Student: The target is an S-protein homolog from Pentapetalae: MKAHNIFLLILGLATYITFISLKQQPYHHNYYYFGNNIYNIHIINGFTNNSSLPLIVWCSSDDDSGDIGGRALQERDDFSWSVETKFWKNTMYLCTMKLDQKRRKFQAFHGNRDVQRCNPTNHCFWLVKEDGFYFSNDEIYWQKDFSWI
The starting design is a 66-residue minibinder: SIEDMSPEERRREIQRLQIAVAILRLIGYYLDRRRSRGEGSEEDEEMMRHAAATHNRAMILLAQLA

Predicted starting complex, target first:
């Protein structure tokens, strides 16, 4: 048996299961897309203490997308990069943040968590402030996700 | 319809769709590995497109059941 034939059978089974499960349900307009897409991740220095101390950011991926590297962000600087998601893997970016004595490591992007909340703008904004880390997909409505530490 | 489902029926449909999603992700991974080794074909790309579309449909259905 060739591997090709096995994958055709398995694909057929998955297709059958998907379409018989709720085939009677009307396909409604759905603004969410769960396949491959491109997202823009932003790290913004939201400190307002008028310090010359930069926010040091170092980010890396858990896959072959590569190391984004480090940046020194002054107040109001926006550091961003693009992420292409694939339906067969969960893309994750981990960032290490440092400002003066404050340090934190966090998931700047996690496909399972962030695809839904970054839609429909395909932007994931992190505003880093003295009291913590704020998330938004439009820079209008911010939600605090967590504090330093 | 989803409104008429018992809790047990809902759980079964979720499980079936989760299995389908897992299978589709494995297919996508395998085809991507073949492509990266230079072993991909036009038939592989057709299967990839089909797997992507089916995965999207399954995830939409899962979201409706949540």
């Amino acid at each position: 048996m060739k591997a090709h034939n096995i994958f055709l059978l398995i694909l057929g089974l998955a297709t059958y299961i998907t379409f018989i499960s709720l085939k009677q349900q009307p396909y409604h307009h759905n603004y969410y897309y769960f396949g491959n897409n491109i997202y823009n991740i932003h790290i913004i220095n939201g400190f307002t203490n008028n310090s010359s101390l930069p926010l040091i950011v170092w980010c890396s991926s858990d896959d072959d997308s590569g190391d984004i590297g480090g940046r020194a962000l002054q107040e109001r600087d926006d550091f961003s990069w693009s992420v292409e998601t694939k339906f067969w893997k969960n893309t994750m970016y981990l960032c290490t943040m440092k400002l003066d004595q404050k340090r934190r490591k966090f998931q700047a992007f996690h496909g399972n968590r962030d695809v839904q909340r970054c839609n429909p703008t395909n932007h994931c904004f992190w505003l880093v402030k003295e009291d913590g880390f704020y998330f938004s997909n439009d820079e209008i409505y911010w939600q605090k996700d967590f504090s330093w530490i | 319809s989803i409104e008429d489902m018992s809790p047990e029926e809902r759980r079964r449909e979720i499980q079936r769709l989760q299995i389908a999603v897992a299978i589709l992700r494995l297919i996508g991974y395998y085809l991507d590995r073949r492509r990266s080794r230079g072993e991909g074909s036009e038939e592989d790309e057709e299967m990839m497109r089909h797997a992507a579309a089916t995965h999207n449909r399954a995830m939409i259905l899962l979201a409706q059941l949540a």
How does it sit?

Tutor: Its two helices lie against the target's helical stretch from H4 to L22, while also reaching target loop residues Y33, F34, F87 and W88. All structures and binding effects here are computed, and only experiments could confirm them.

Student: What is the impact of L17→N + A20→D + L24→F + R25→N on binding?

Tutor: Predicted strength falls sharply, with no reliable pose. These first-helix positions originally meet target S21, I17, A14, F87 and W88. Charge or bulk beside A14 may be costly, but no replacement is isolated.

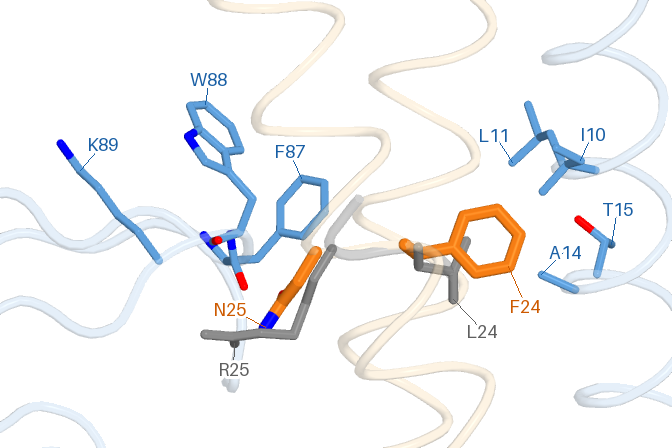
R25→N and L24→F, laid onto the earlier pose near target A14, F87 and W88, with old side chains gray, new ones orange and target residues blue. Each close-up shows one of several predicted models, with close polar atoms joined by dashes; the text goes by what most predictions agree on, which may be fewer bonds.

Student: Would L17→A compromise the hold?

Tutor: Unlikely; the predicted hold stays about the same. Alanine gives up leucine's contact with target S21, and packing on target I17 and F7 thins elsewhere, apparently at little cost.

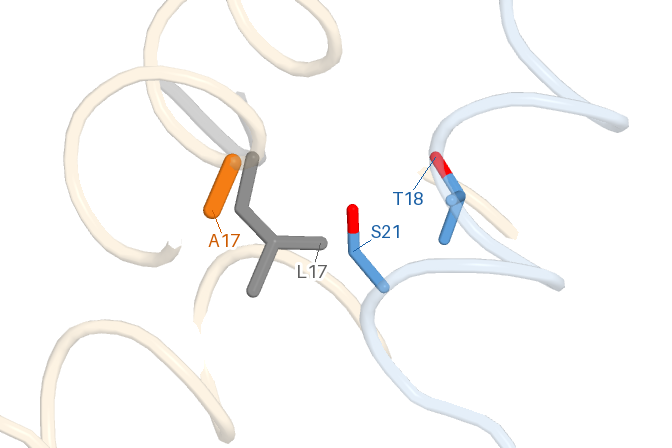
L17→A beside target T18 and S21.

Student: Does binding survive A20→D + A52→L intact?

Tutor: No, it weakens in the model. Leucine keeps target F87 and adds G35, but aspartate loses target A14 and I17. The pose shifts, and binder E13 and I23 lose their contacts. A charge facing nonpolar surface, or crowding at 52, could be responsible.

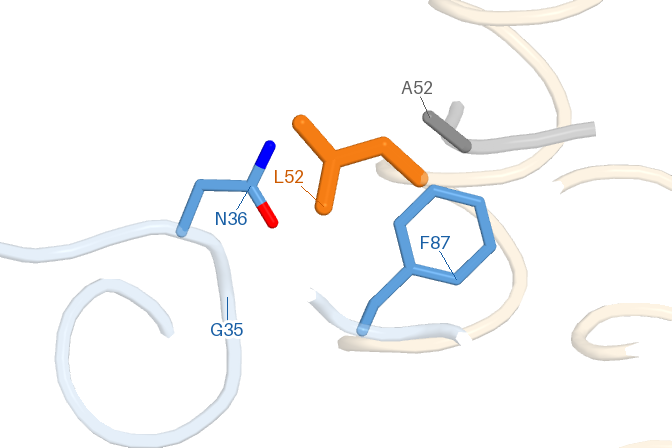
A52→L beside target G35, N36 and F87.

Student: Would the E13→V variant bind less well than the current lead, our starting design?

Tutor: No, about as well by prediction. Glutamate's hydrogen bond to target S21 goes, and valine only grazes S21 and Q24, so that bond seems dispensable.

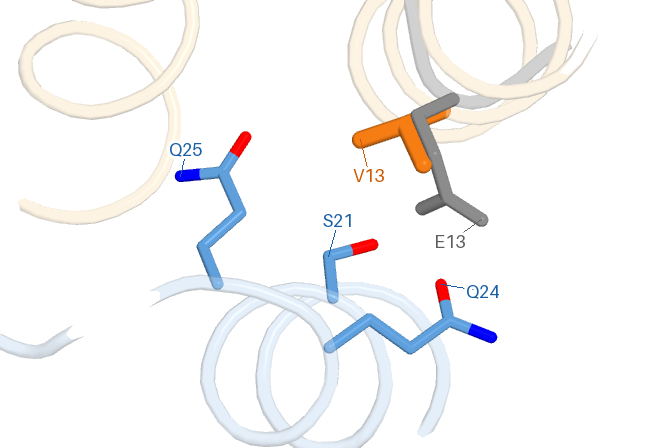
E13→V near target S21, Q24 and Q25.

Student: After E43→D + M47→K + A58→F + L65→G, is binding more or less avid?

Tutor: Far less, the model suggests, and no dependable pose emerges. Binder E43 hydrogen-bonds to target H4, M47 covers H4, L8 and L11, and the other two contribute little contact. Lysine against leucines or phenylalanine crowding target T18 are plausible causes.

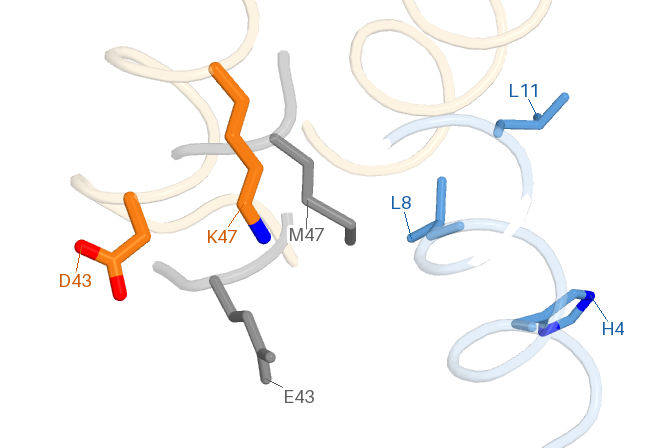
M47→K and E43→D near target H4, L8 and L11.

Student: Say we engineer in A20→V + Y29→N + Y30→I + T54→V. Gain, loss or no real change?

Tutor: No real change is predicted. V20 keeps target I17 but not A14, which V54 takes up in place of T18. N29 still meets target W88, while I30 loses F7. The interface seems to absorb this reshuffling.

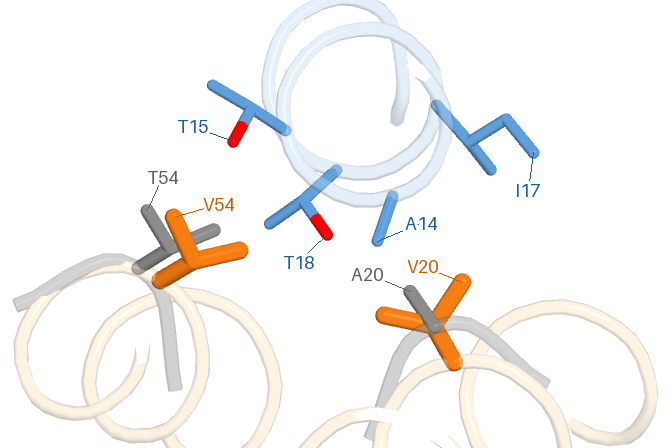
A20→V and T54→V near target A14, T15, I17 and T18.

Student: How does L24→Y affect binding strength?

Tutor: Predicted strength decreases. Leucine rests on target A14, whereas tyrosine only brushes T15 and F87. The pose moves, and neighboring binder residues lose target I10 and I17. The ring is probably too large for the space between the helices.

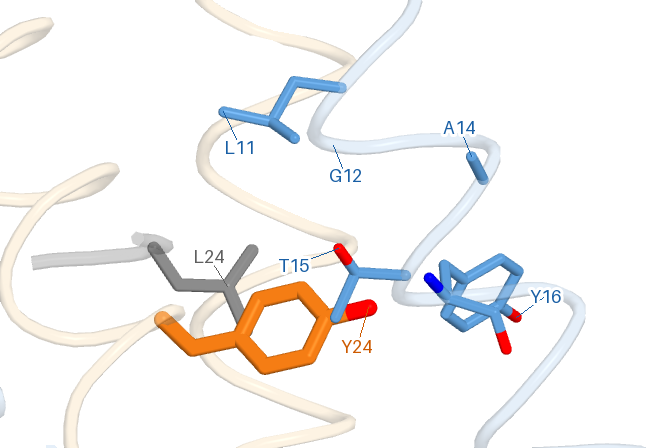
L24→Y near target L11, A14 and T15.

Student: Would L17→S + N56→V compromise the hold?

Tutor: Yes, severely in the prediction, which finds no convincing pose. L17 normally meets target S21, while N56 lies against target Y33 and hydrogen-bonds to the F34 backbone. Valine cannot make that side-chain bond. Since alanine is tolerated at 17, suspicion leans toward 56.

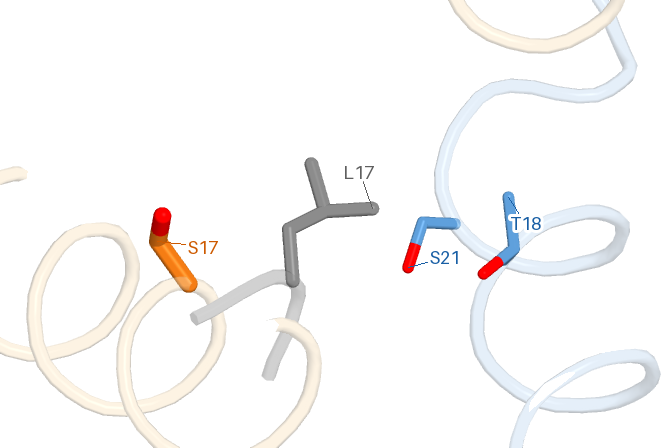
L17→S, laid onto the earlier pose beside target T18 and S21.

Student: Does binding survive R25→M + L26→I + Y29→E + L61→I intact?

Tutor: Yes, and predicted binding improves, making this the current lead. I26 newly reaches target F7, as does binder M47, and I61 adds target S21 to L22. M25 and E29 keep target W88, though arginine's contacts with F87, including its backbone hydrogen bond, disappear. Broader nonpolar packing may compensate, but the credit belongs to the set.

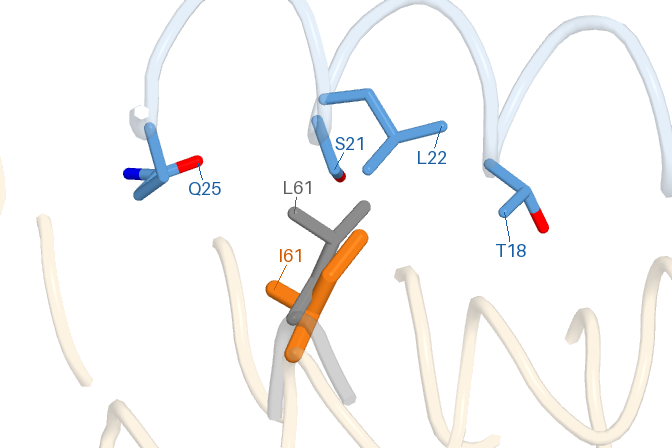
L61→I near target T18, S21, L22 and Q25.

Student: Would the L24→V variant bind less well than the current lead?

Tutor: No, about as well in the model, so leucine stays. Valine only skims target L11, A14 and F87, while binder T54 moves from target T18 to A14 and T15. Shrinking here seems easier to accommodate than a tyrosine.

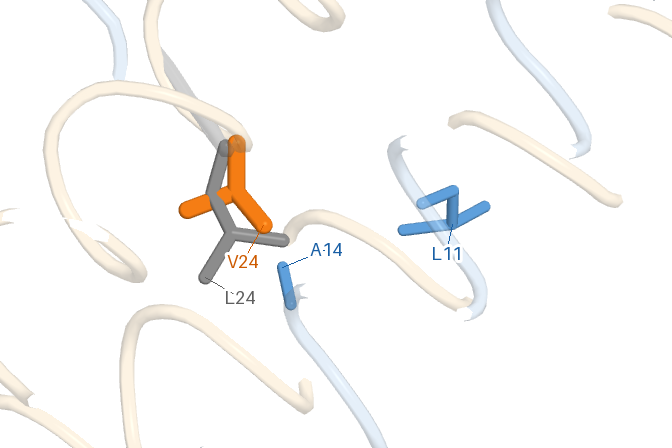
L24→V beside target L11 and A14.

Student: After R57→V + L65→Q, is binding more or less avid?

Tutor: More avid, by prediction, and both are carried forward. In the preceding lead, arginine hardly reaches target T18 and L22; valine nestles against both, plausibly suiting their methyl groups. Position 65 grazes target Q25 either way. That points toward valine without isolating it.

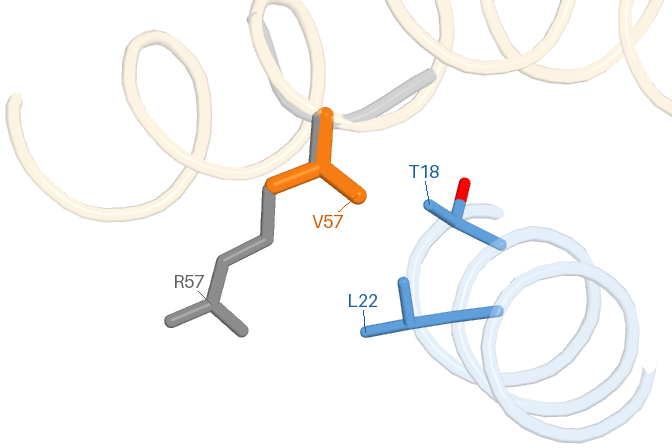
R57→V beside target T18 and L22.

Student: Say we introduce E43→L. Gain, loss or no real change?

Tutor: No real change is expected. Leucine drops the hydrogen bond to target H4 and scarcely meets it, suggesting that this edge contact carries little weight.

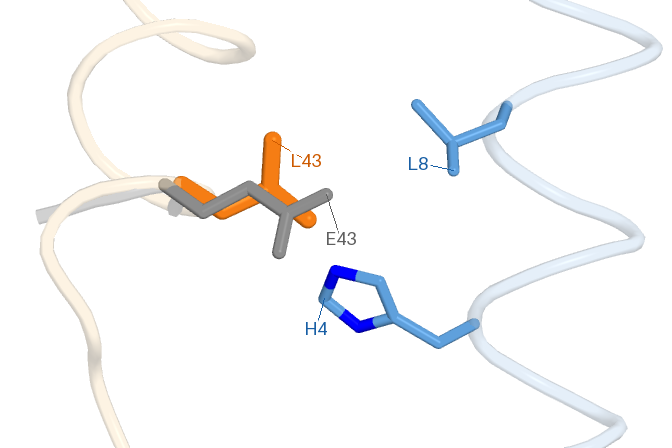
E43→L near target H4 and L8.

Student: What is the impact of N56→A?

Tutor: Computed binding strength decreases. Alanine loses both the contact with target Y33 and the hydrogen bond to the F34 backbone, and binder M59 lets go of F34. Asparagine apparently fastens the second helix to this loop.

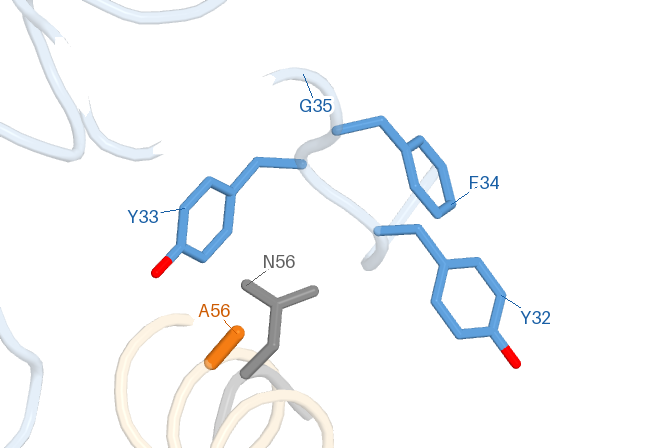
N56→A beside target Y32, Y33, F34 and G35.

Student: Would A20→L + E43→K + A52→I + N56→D compromise the hold?

Tutor: Yes, the predicted hold is much weaker. L20 keeps target A14 but loses I17, K43 leaves H4, and binder I23 loses target I10 and A14. Yet I52 retains target F87, and D56 bonds to the backbones of F34 and G35. Extra bulk or altered charge may outweigh the added bonding.

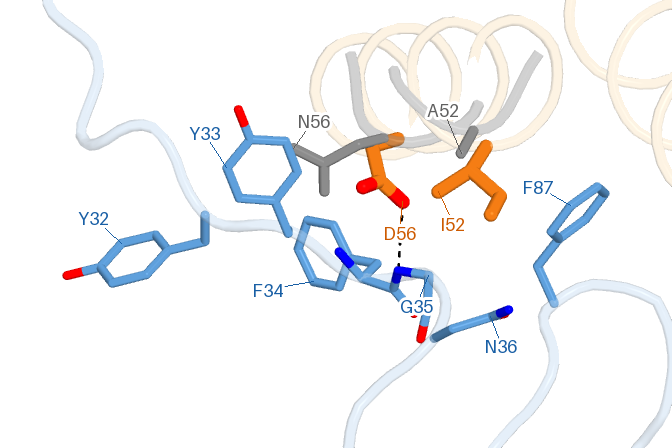
N56→D and A52→I near target Y33, F34, G35 and F87.

Student: Does binding survive M5→H + H55→L intact?

Tutor: No, it weakens greatly in the model. Histidine at 5 loses only a glancing touch on target Q24, and leucine at 55 still meets target F87. The contacts do not explain so large a drop.

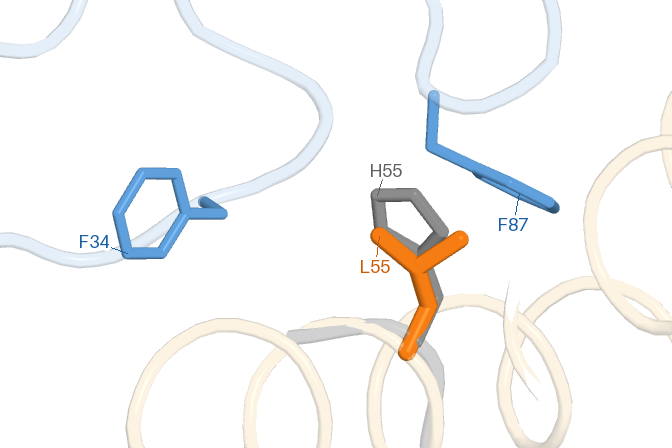
H55→L beside target F34 and F87.

Student: Would the D32→L + E43→Q variant bind less well than the current lead?

Tutor: Yes, far less well by prediction, with no trustworthy pose. In the lead, D32 lies against target W88 and E43 bonds to target H4. Both acidic charges go, but leucine is tolerated at 43, making the replacement at 32 the likelier cause.

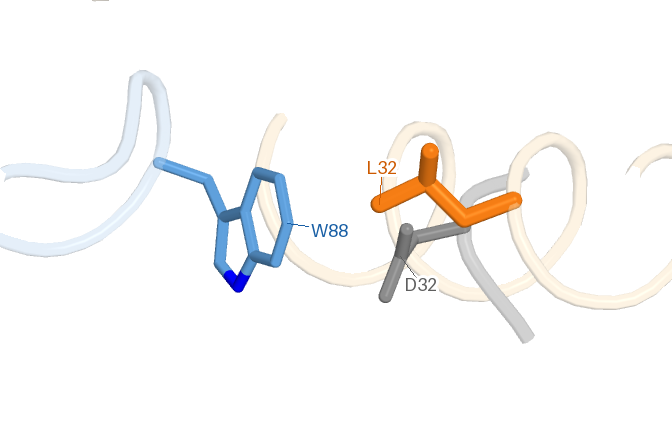
D32→L beside target W88.

Student: After E13→R + I23→L + E43→D + H50→T, is binding more or less avid?

Tutor: Apparently neither; predicted binding looks unchanged. R13 hydrogen-bonds to target Q24, Q25 and the S21 backbone. However, L23 keeps target I10 without A14, D43 loses the H4 bond, and T50 keeps L11 without the T15 bond. Gains and losses may cancel, or each may be minor.

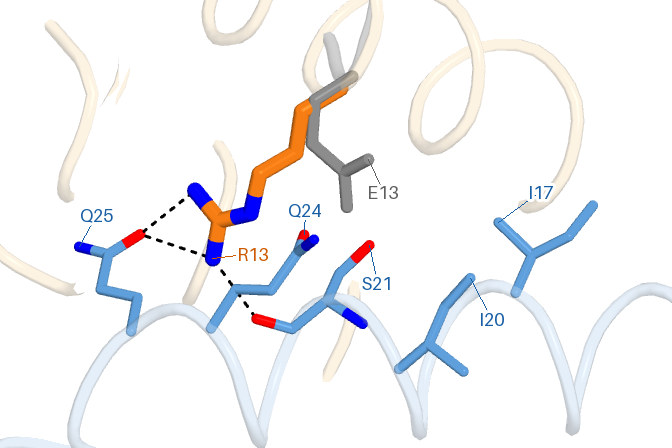
E13→R near target S21, Q24 and Q25.

Student: Say we introduce M59→R. Gain, loss or no real change?

Tutor: A predicted gain, and it becomes the current lead. Both side chains lie against target F34, so the contacts leave the improvement unexplained. Arginine might favor the aromatic ring through a cation–π interaction while keeping its charge near water.

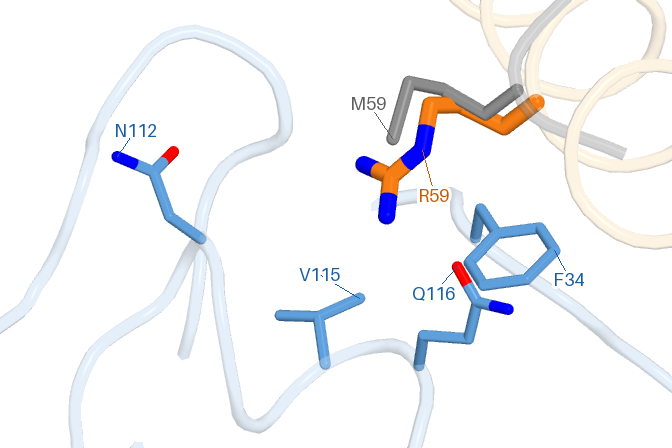
M59→R near target F34, N112, V115 and Q116.

Student: Which design is best overall?

Tutor: That one, with a confidently modelled interface and far better predicted binding than the start. It carries R25→M + L26→I + Y29→E + R57→V + M59→R + L61→I + L65→Q.
Its sequence is: SIEDMSPEERRREIQRLQIAVAILMIIGEYLDRRRSRGEGSEEDEEMMRHAAATHNVARIILAQQA

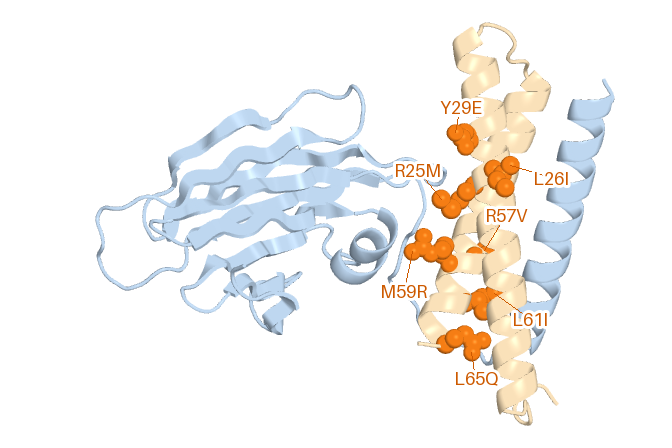
The final complex, with the target pale blue, the binder pale orange and side chains that differ from the start as orange spheres.

Student: What does this target want from a binder?

Tutor: The predictions favor nonpolar cover along the target helix from F7 to L22, supplied by binder A20, I23, L24, I27, M47, V57 and I61. At the target's Y33–F34 loop, they favor a hydrogen-bonding asparagine at 56 and arginine at 59, the clearest single-position results. Around target F87 and W88, the best design uses M25, E29, D32, M48, A52 and H55, though none is tested alone.

Binder positions 13, 17 and 43 look adaptable. The predictions argue against tyrosine at 24 and alanine at 56. More tentatively, because these replacements come in groups, they disfavor aspartate or leucine at 20, lysine at 47, bulk at 52, and leucine at 32 or 55.